Designing an antibody Fv against a GRAM domain-containing protein

The starting design is an antibody Fv, a pair of heavy-chain (HC) and light-chain (LC) variable domains, set against a GRAM domain-containing protein from Streptosporangiaceae.

Target sequence: MDEQELAKIFRDTDLVPAPGESVLHKGVANLWAGPEAVGGRLWLTSRVLVFRSHAVNVQTGVWAWPLEEIVSTAPVNTLGIVPNGLEVVLRNGERVRFVVRKRRAWMQAIQHANG

Starting design: VH: QVQLQQSGADLVRPGASVKLSCTASGFTVEDSDLHWVKQRPEQGLEWIGRINLDEEEIKYAPKFQDKATLTADTSSNTAYLQLSSLTSEDTAVYYCGRIDLPPSWGQGTTLTVSS VL: DIVMTQSQKLMSTSVGDRVSITCKASQIIDKYLAWYQQKPGQSPKPLIYLASTRHTGVPDRFTGSGSGTDFTLTINNVQSDDLADYFCLQTHTLPLTFGAGTKLELK

Predicted starting complex, target first:
Amino acid sequence: MDEQELAKIFRDTDLVPAPGESVLHKGVANLWAGPEAVGGRLWLTSRVLVFRSHAVNVQTGVWAWPLEEIVSTAPVNTLGIVPNGLEVVLRNGERVRFVVRKRRAWMQAIQHANG
Amino acid sequence: QVQLQQSGADLVRPGASVKLSCTASGFTVEDSDLHWVKQRPEQGLEWIGRINLDEEEIKYAPKFQDKATLTADTSSNTAYLQLSSLTSEDTAVYYCGRIDLPPSWGQGTTLTVSS
Amino acid sequence: DIVMTQSQKLMSTSVGDRVSITCKASQIIDKYLAWYQQKPGQSPKPLIYLASTRHTGVPDRFTGSGSGTDFTLTINNVQSDDLADYFCLQTHTLPLTFGAGTKLELK
């Protein structure tokens, strides 16, 4: 179905679309990379969470987290009092923070994909 | 790209009510944490409150709890500030703002309360 | 409510100078401090968030520093376009509270 979309998402990574893999959720986001909230887009597939930065950011790149490495998610506030932050906890104890829209939907989508 | 467009200047009588509008483009009010601020030359900037439809939360500064009502209409992508029982103390410029990434502020609405 | 104090209301400067504008919180707010620029008749323009991170498009001559209760906005190599009011905003705790502002003008 979305083999072309998955190929674009996985460009410049070691990932190759798997048979039956689908995009489960997507949207604009920021990724906290050190002190910078890097703008880009976030995709959840049936196998992996992928963030791609916009080309004009100081930091550019593609970040990928296989679903098997994701333990949990939690809400966190952005900039103090703004309730749109999403924290993803990895098996190795690392915490990855995003700014997203409709964060409850993101948390539900990740939970269902890990199900 | 994200913009907030506010309604035009208004002149009203003491005791009346007024409803100020703030229309979003480049994002939706449904997904946003929108704030309202009052500015007077001698008193500076005062936070009135916030409306967040995604979190189903409306909060007011104590000073404005009996003065202001925040609402939003998702079909028109517009947030509203209603001010009641107007007095000369309500003469001010009112801003709507998005304290987020990216941030956005409307151009302000001048309200004059005069006999 | 958290009181934000900008002790200097007015600062006179010359093009090319370095100026520092201070903001003090009445209690610890960690790094949840933003800086705004406002010119007459205009809406506030965001400069800095989380005490030290510039918003996209803000020139690097604007730098923010501090944490806890004491914060500083430094403008290096002041330009005529930088003449404006500058105020801080704490975003640690509701209600949000603003400093009264520091006006930067040419000598």

All structures here are modeled, so every effect on binding is a prediction, not a measurement. Numbering runs sequentially along each chain. Binder residues carry HC or LC, and unlabeled residues belong to the target.

The Fv sits over a largely hydrophobic loop, Leu79 to Pro83. LC Leu94 and LC Leu96 lie against Ile81, LC Tyr32 covers Leu79 and Gly80, and HC Leu101, LC Tyr49 and LC Leu50 gather around Trp32 and Leu79. Nearby, acidic HC residues form salt bridges with a basic stretch, Arg101 to Arg104. Each mutant is made from, and compared with, the best design so far, called the parent sequence.

1. The first mutant combines HC D54I and HC L101G. HC Asp54 rests against Lys102 and makes a backbone hydrogen bond with Arg104, while HC Leu101 contacts Trp32 and Leu79 and bonds through its backbone to Arg101. The calculation strongly disfavors the pair, and no reliable pose emerges. Removing an acid beside basic residues could be costly, as could stripping a side chain from a hydrophobic patch.

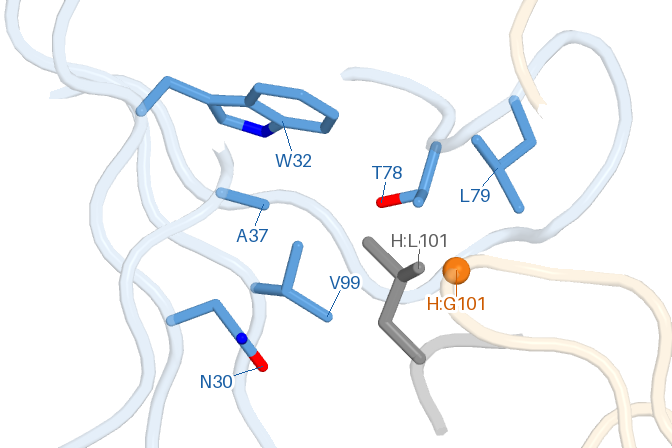
HC L101G, overlaid on the parent's pose near Trp32, Ala37 and Leu79, with the old side chain gray, the new one orange and target residues blue. These views use one predicted model apiece and draw its polar contacts as dashes; some don't hold up in repeat predictions, and the text doesn't count them.

2. HC R50T replaces an arginine that hydrogen-bonds to the Ile81 backbone, and LC H92M replaces a histidine that grazes Ile81. This mutant is predicted to bind much worse. The model cannot place it with confidence. Threonine is probably too short to make the arginine's bond, though the two mutations cannot be separated.

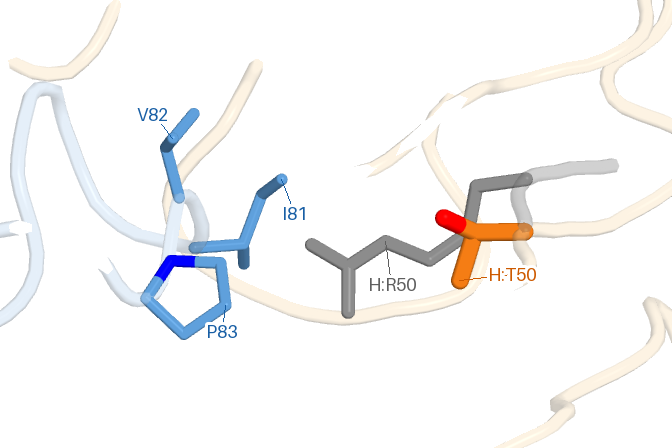
HC R50T beside Ile81, Val82 and Pro83.

3. Next come HC D31F, HC H35F and HC R50K. HC Asp31 lies against Arg101 and forms a salt bridge with Lys102, HC His35 brushes Ile81, and HC Arg50 bonds to its backbone. Binding is far less likely, by the model, which offers no trustworthy pose. Lysine keeps the charge but lacks arginine's hydrogen-bonding geometry, and either phenylalanine might crowd its surroundings.

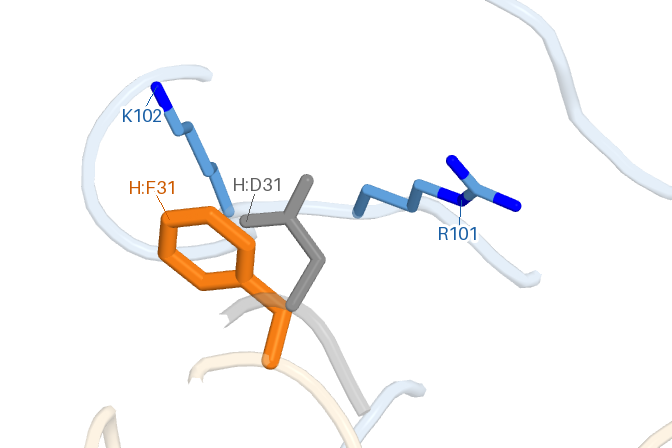
HC D31F beside Arg101 and Lys102.

4. This mutant carries HC N52T, LC Y49Q and LC T91F. HC Asn52 only skims Pro83, LC Tyr49 contacts Trp32 and Leu79, and LC Thr91 hydrogen-bonds to the backbones of Leu79 and Ile81. The set is heavily disfavored by the calculation, leaving the pose uncertain. It may lose useful aromatic surface at LC 49 while forcing a rigid ring against the loop at LC 91.

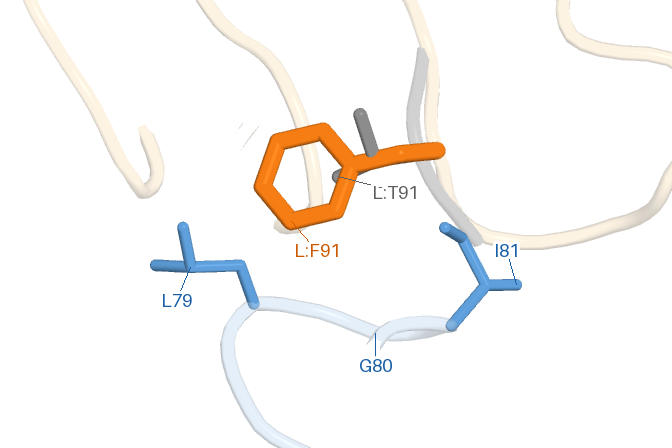
LC T91F, overlaid on the parent's pose near Leu79, Gly80 and Ile81.

5. LC T91M, LC H92K and LC L96I alter the third LC loop, where the old residues bond to the Leu79 and Ile81 backbones, graze Ile81 and pack against Ile81, respectively. The mutant is predicted to bind better and becomes the parent sequence. LC Met91 gives up the bond to Leu79 but packs against both Leu79 and Ile81, keeping the backbone-to-backbone bond with Ile81. LC Ile96 still meets Ile81, and LC Lys92 stays marginal. Elsewhere, HC Arg50 gains contact with Pro83, HC Asp100 with Val82, and LC Tyr49 with Ala37. A flexible, nonpolar methionine plausibly suits this greasy loop, although the credit belongs to all three mutations together.

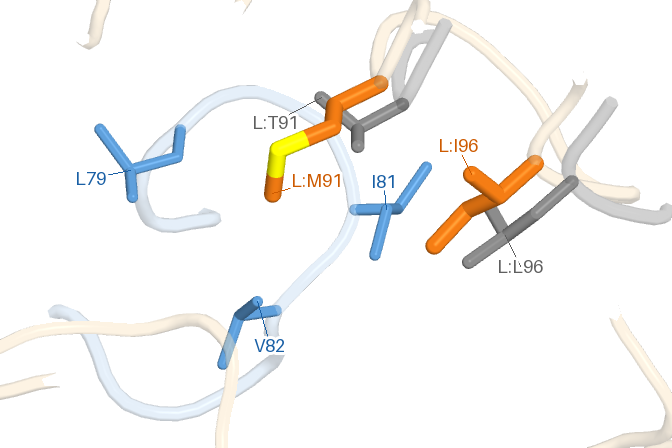
LC T91M and LC L96I beside Leu79, Ile81 and Val82.

6. HC D54Y, HC L101M and LC L50I are tried together. In the new parent, HC Asp54 bonds to the Lys102 backbone, HC Leu101 meets Trp32 and bonds to Arg101, and LC Leu50 touches Trp32 and Leu79. The calculation disfavors this mutant. HC Tyr54 engages Asn84 and Arg101 instead, HC Met101 contacts Trp32 and Leu79, and LC Ile50 keeps only Leu79. HC Glu55 also loses its salt bridge with Arg103, suggesting a poorer fit along the basic stretch.

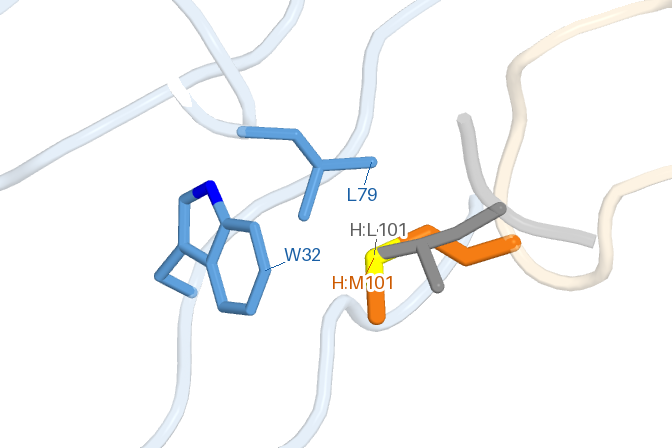
HC L101M near Trp32 and Leu79, with the parent overlaid on the mutant's pose.

7. HC D33L changes a residue lying against Val82, while HC L101I and LC L50P change two leucines that touch Trp32. Predicted binding is worse. HC Leu33 contacts Pro83 instead, and HC Ile101 and LC Pro50 reach Leu79 but not Trp32. LC Tyr49 gains a bond to the Leu79 backbone, apparently too little to compensate. Side-chain shape seems to matter here as well as hydrophobicity.

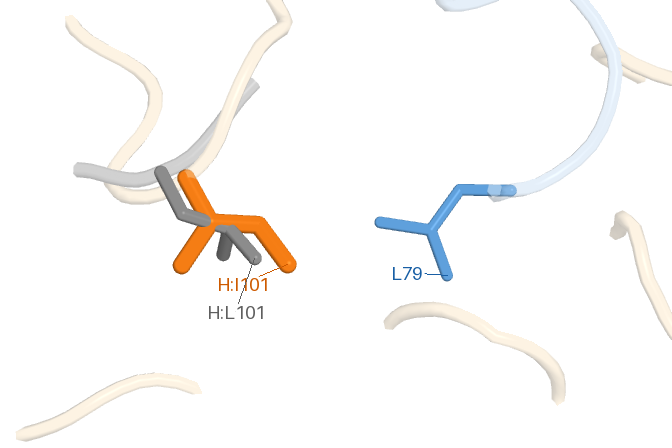
HC L101I near Leu79, with the parent overlaid on the mutant's pose.

8. HC D33E and HC L101Y enlarge the residues facing Val82 and Trp32, respectively. The mutant is less likely to bind, by the model. HC Glu33 only brushes Val82 and Pro83, and HC Tyr101 lies against Ala37 and Leu79. LC Tyr49 loses Trp32, and the salt bridge from HC Asp100 to Arg101 disappears, so the added bulk may be displacing neighbors.

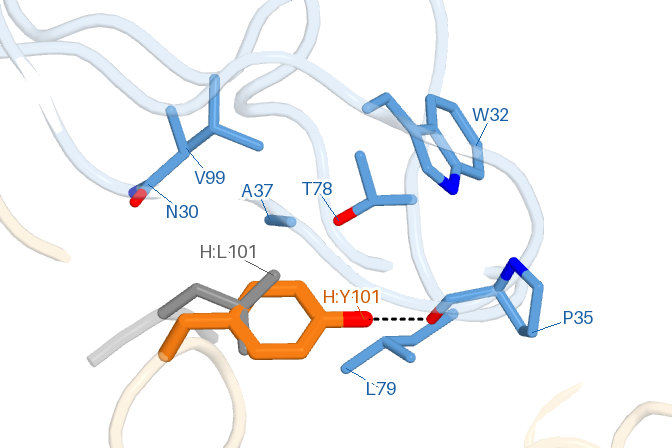
HC L101Y among Trp32, Pro35, Ala37 and Leu79.

9. HC E55R reverses the charge of a residue that touches Pro83 and pairs with Arg103, and HC I99L reshapes one that rests on Val82. The mutant is predicted to bind far worse. No dependable pose is found, but repulsion is a reasonable suspect, since the new arginine would face Arg103 and Arg104.

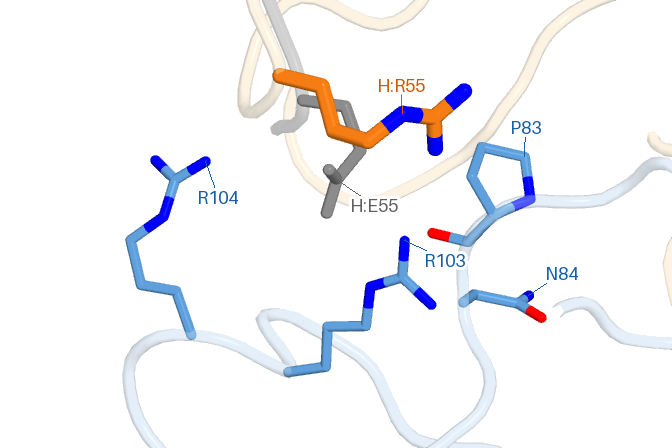
HC E55R, overlaid on the parent's pose near Pro83, Arg103 and Arg104.

10. HC I99L, at the Val82 contact, now comes with LC T56K, at a position with no consistent target contact. Predicted binding is essentially unchanged, and the parent sequence stays. HC Leu99 lightly touches Leu79 and Val82, while LC Lys56 remains unengaged. HC Leu101 gains Leu79 and loses its bond to Arg101. Because HC I99L is tolerated here, HC E55R probably caused the previous drop.

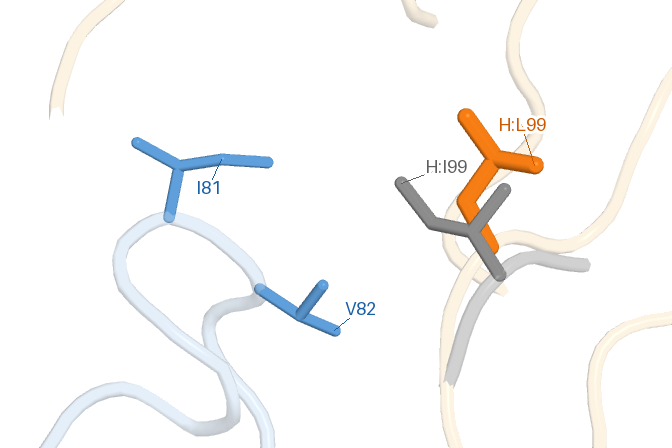
HC I99L beside Ile81 and Val82.

11. This mutant combines LC T53Y, LC M91A and LC T93Q. LC Thr53 bonds to the Pro35 backbone, LC Met91 packs against Leu79 and Ile81, and LC Thr93 grazes Ile81. The combination is disfavored by the calculation. LC Tyr53 rests on Pro35, LC Gln93 remains marginal, and LC Ala91 keeps only the backbone bond to Ile81. The missing methionine packing is a plausible cause, along with the lost salt bridge from HC Asp100 to Arg101.

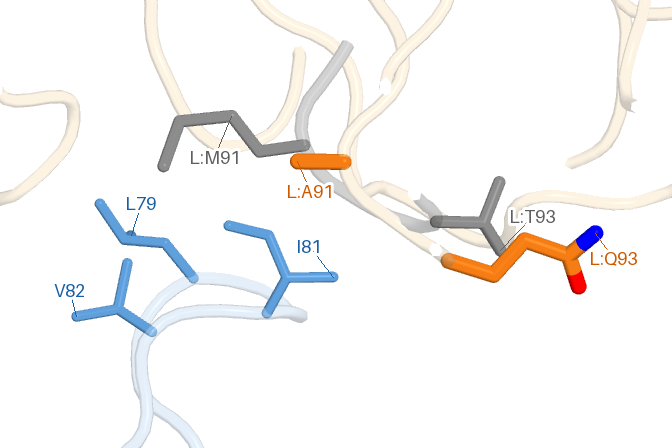
LC M91A and LC T93Q beside Leu79, Ile81 and Val82.

12. HC I99V shortens the residue on Val82, while LC M91T and LC I96L restore the starting residues at two Ile81 contacts. The model rates binding as less likely. HC Val99 hardly reaches the loop, LC Leu96 still meets Ile81, and LC Thr91 trades packing for its old bond to Leu79. This again suggests that nonpolar contact is useful at LC 91, without isolating it.

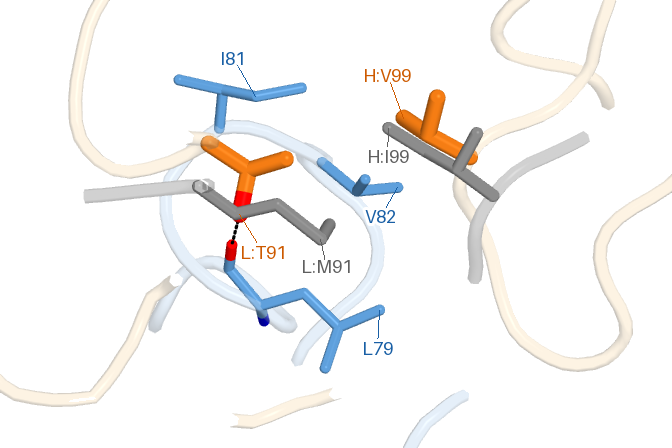
LC M91T and HC I99V beside Leu79, Ile81 and Val82.

13. HC R50H, HC D100E and LC L50W come next. HC Arg50 holds Ile81 and Pro83, HC Asp100 engages Val82, Asn84 and Arg101, and LC Leu50 contacts Trp32 and Leu79. The calculation strongly disfavors the mutant and settles on no clear pose. Histidine may fall short of the Ile81 backbone, and either larger residue may not fit.

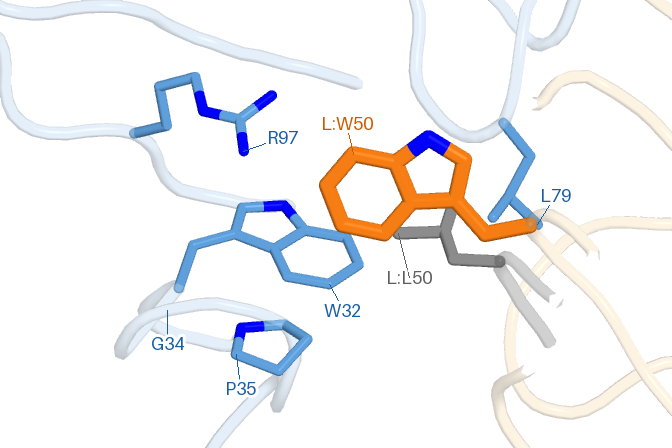
LC L50W near Trp32, Pro35 and Leu79.

14. HC R98Y removes a positive charge close to the likewise positive Arg101. LC Y49G removes a framework ring that touches Trp32, Ala37 and Leu79 and bonds to the Ala37 backbone. Predicted binding falls sharply, and the pose is unresolved. Any relief from repulsion may be outweighed by the gap left at LC 49, or HC Arg98 may help support its own loop.

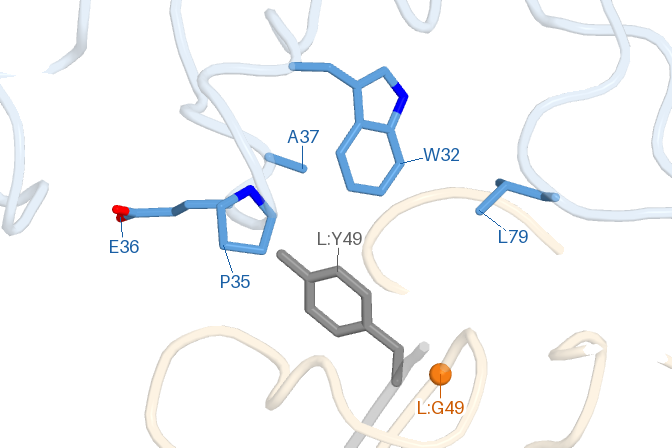
LC Y49G near Trp32, Ala37 and Leu79.

15. HC D33K, HC D54Q and LC K92V replace residues that respectively contact Val82, bond to the Lys102 backbone, and skim Gly80 and Ile81. By the model, this mutant is much less likely to bind, and it cannot be positioned reliably. Losing two HC acids and adding a lysine probably makes a poor match for the basic stretch.

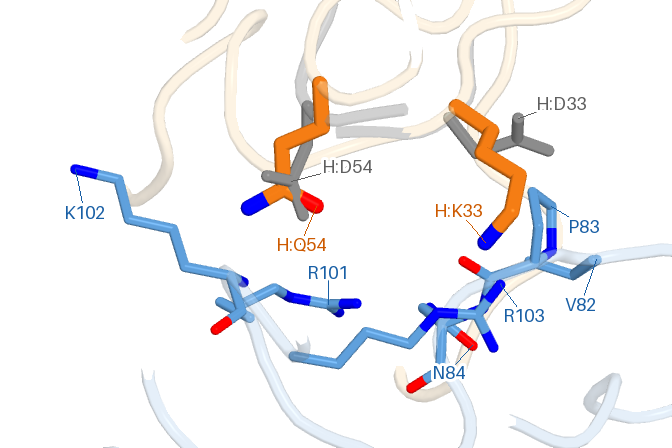
HC D54Q and HC D33K, overlaid on the parent's pose near Val82, Arg101 and Lys102.

16. LC L50M changes the leucine on Trp32 and Leu79, and LC T53I changes the threonine bonded to Pro35. The pair is predicted to bind worse. LC Met50 keeps only Leu79, while LC Ile53 lies against Pro35 and Glu36. HC Asp100 loses Val82 and Asn84. The contacts do not single out a cause.

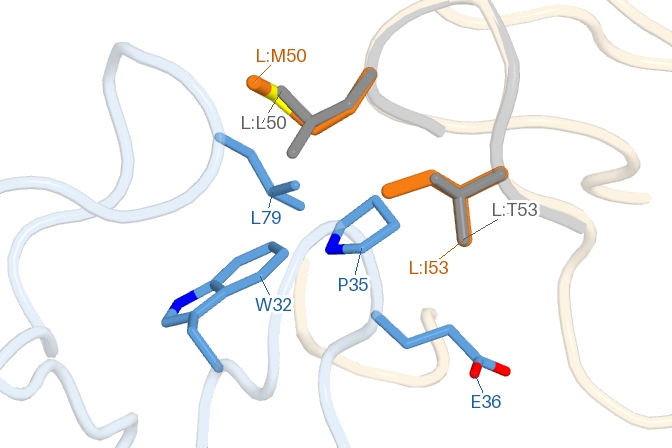
LC L50M and LC T53I near Trp32, Pro35, Glu36 and Leu79.

17. LC Y49L replaces the ring spanning Trp32, Ala37 and Leu79, and LC K92F replaces the lysine skimming Gly80 and Ile81. The calculation disfavors the result. LC Leu49 reaches only Leu79, LC Phe92 just brushes Ile81, and LC Thr53 loses its bond to Pro35. Leucine probably cannot match tyrosine's broad face and hydroxyl group.

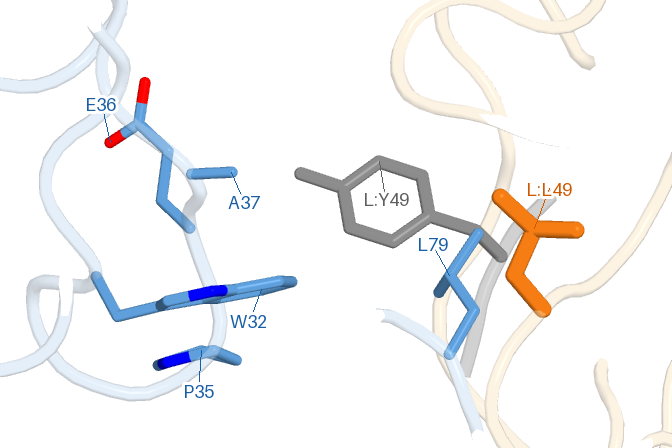
LC Y49L near Trp32, Ala37 and Leu79.

18. HC D31G removes a side chain that touches Arg101 and pairs with Lys102, while LC T53Y replaces the threonine bonded to Pro35. This mutant is favored by the calculation, and both mutations are kept. HC Gly31 only grazes Arg101, and LC Tyr53 packs against Pro35. HC Asp54 gains a salt bridge with Arg101, HC Glu55 packs against Arg103, and HC Leu101 meets Leu79. HC Arg98 no longer sits close to Arg101, though HC Asp100 loses Val82 and Asn84. Glycine may give the basic stretch room to settle, and aromatic rings often pair well with proline. Neither mutation is isolated, and LC T53Y also appeared in the disfavored mutant 11.

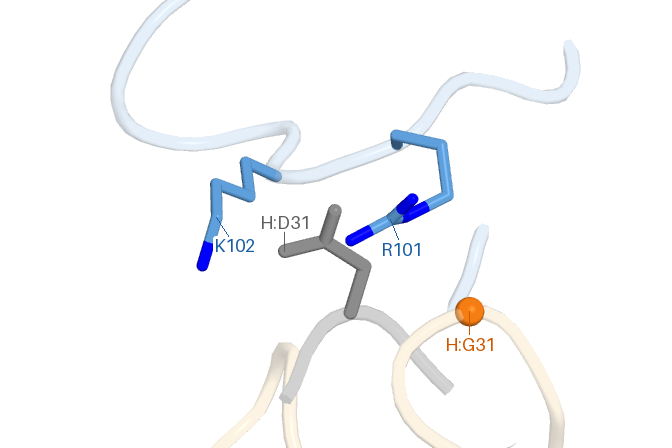
HC D31G beside Arg101 and Lys102.

Mutant 18 is the best design overall, carrying HC D31G and LC T53Y, T91M, H92K and L96I. It is predicted to bind far better than the starting design, with moderate confidence in the modeled interface.

Final design: VH: QVQLQQSGADLVRPGASVKLSCTASGFTVEGSDLHWVKQRPEQGLEWIGRINLDEEEIKYAPKFQDKATLTADTSSNTAYLQLSSLTSEDTAVYYCGRIDLPPSWGQGTTLTVSS VL: DIVMTQSQKLMSTSVGDRVSITCKASQIIDKYLAWYQQKPGQSPKPLIYLASYRHTGVPDRFTGSGSGTDFTLTINNVQSDDLADYFCLQMKTLPITFGAGTKLELK

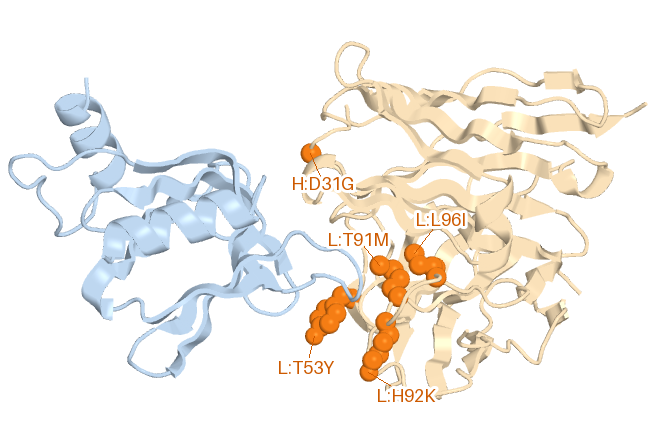
The final complex, with the target pale blue, the binder pale orange, and side chains that differ from the start as orange spheres.

The predictions favor a binder that covers the Leu79 to Pro83 loop with well-fitted nonpolar side chains: methionine at LC 91, leucine at LC 50, LC 94 and HC 101, and isoleucine or leucine at HC 99. Tyrosines at LC 32, LC 49 and LC 53 extend that cover to Gly80 and Pro35. The Ile81 backbone takes hydrogen bonds from HC Arg50 and the LC 91 backbone, and HC Asp33 sits against Val82. Opposite Arg101 to Arg104, the model prefers acids at HC 54 and HC 55, while HC 31 can be glycine.

Most mutations were tested in groups, so individual preferences remain inferences. The predictions argue most clearly against positive charge at HC 55. They also discourage replacing HC Asp33, HC Arg50, HC Asp54, HC Leu101, LC Tyr49 or LC Leu50, and shrinking LC Met91, since every mutant that does so is predicted to bind worse than its parent.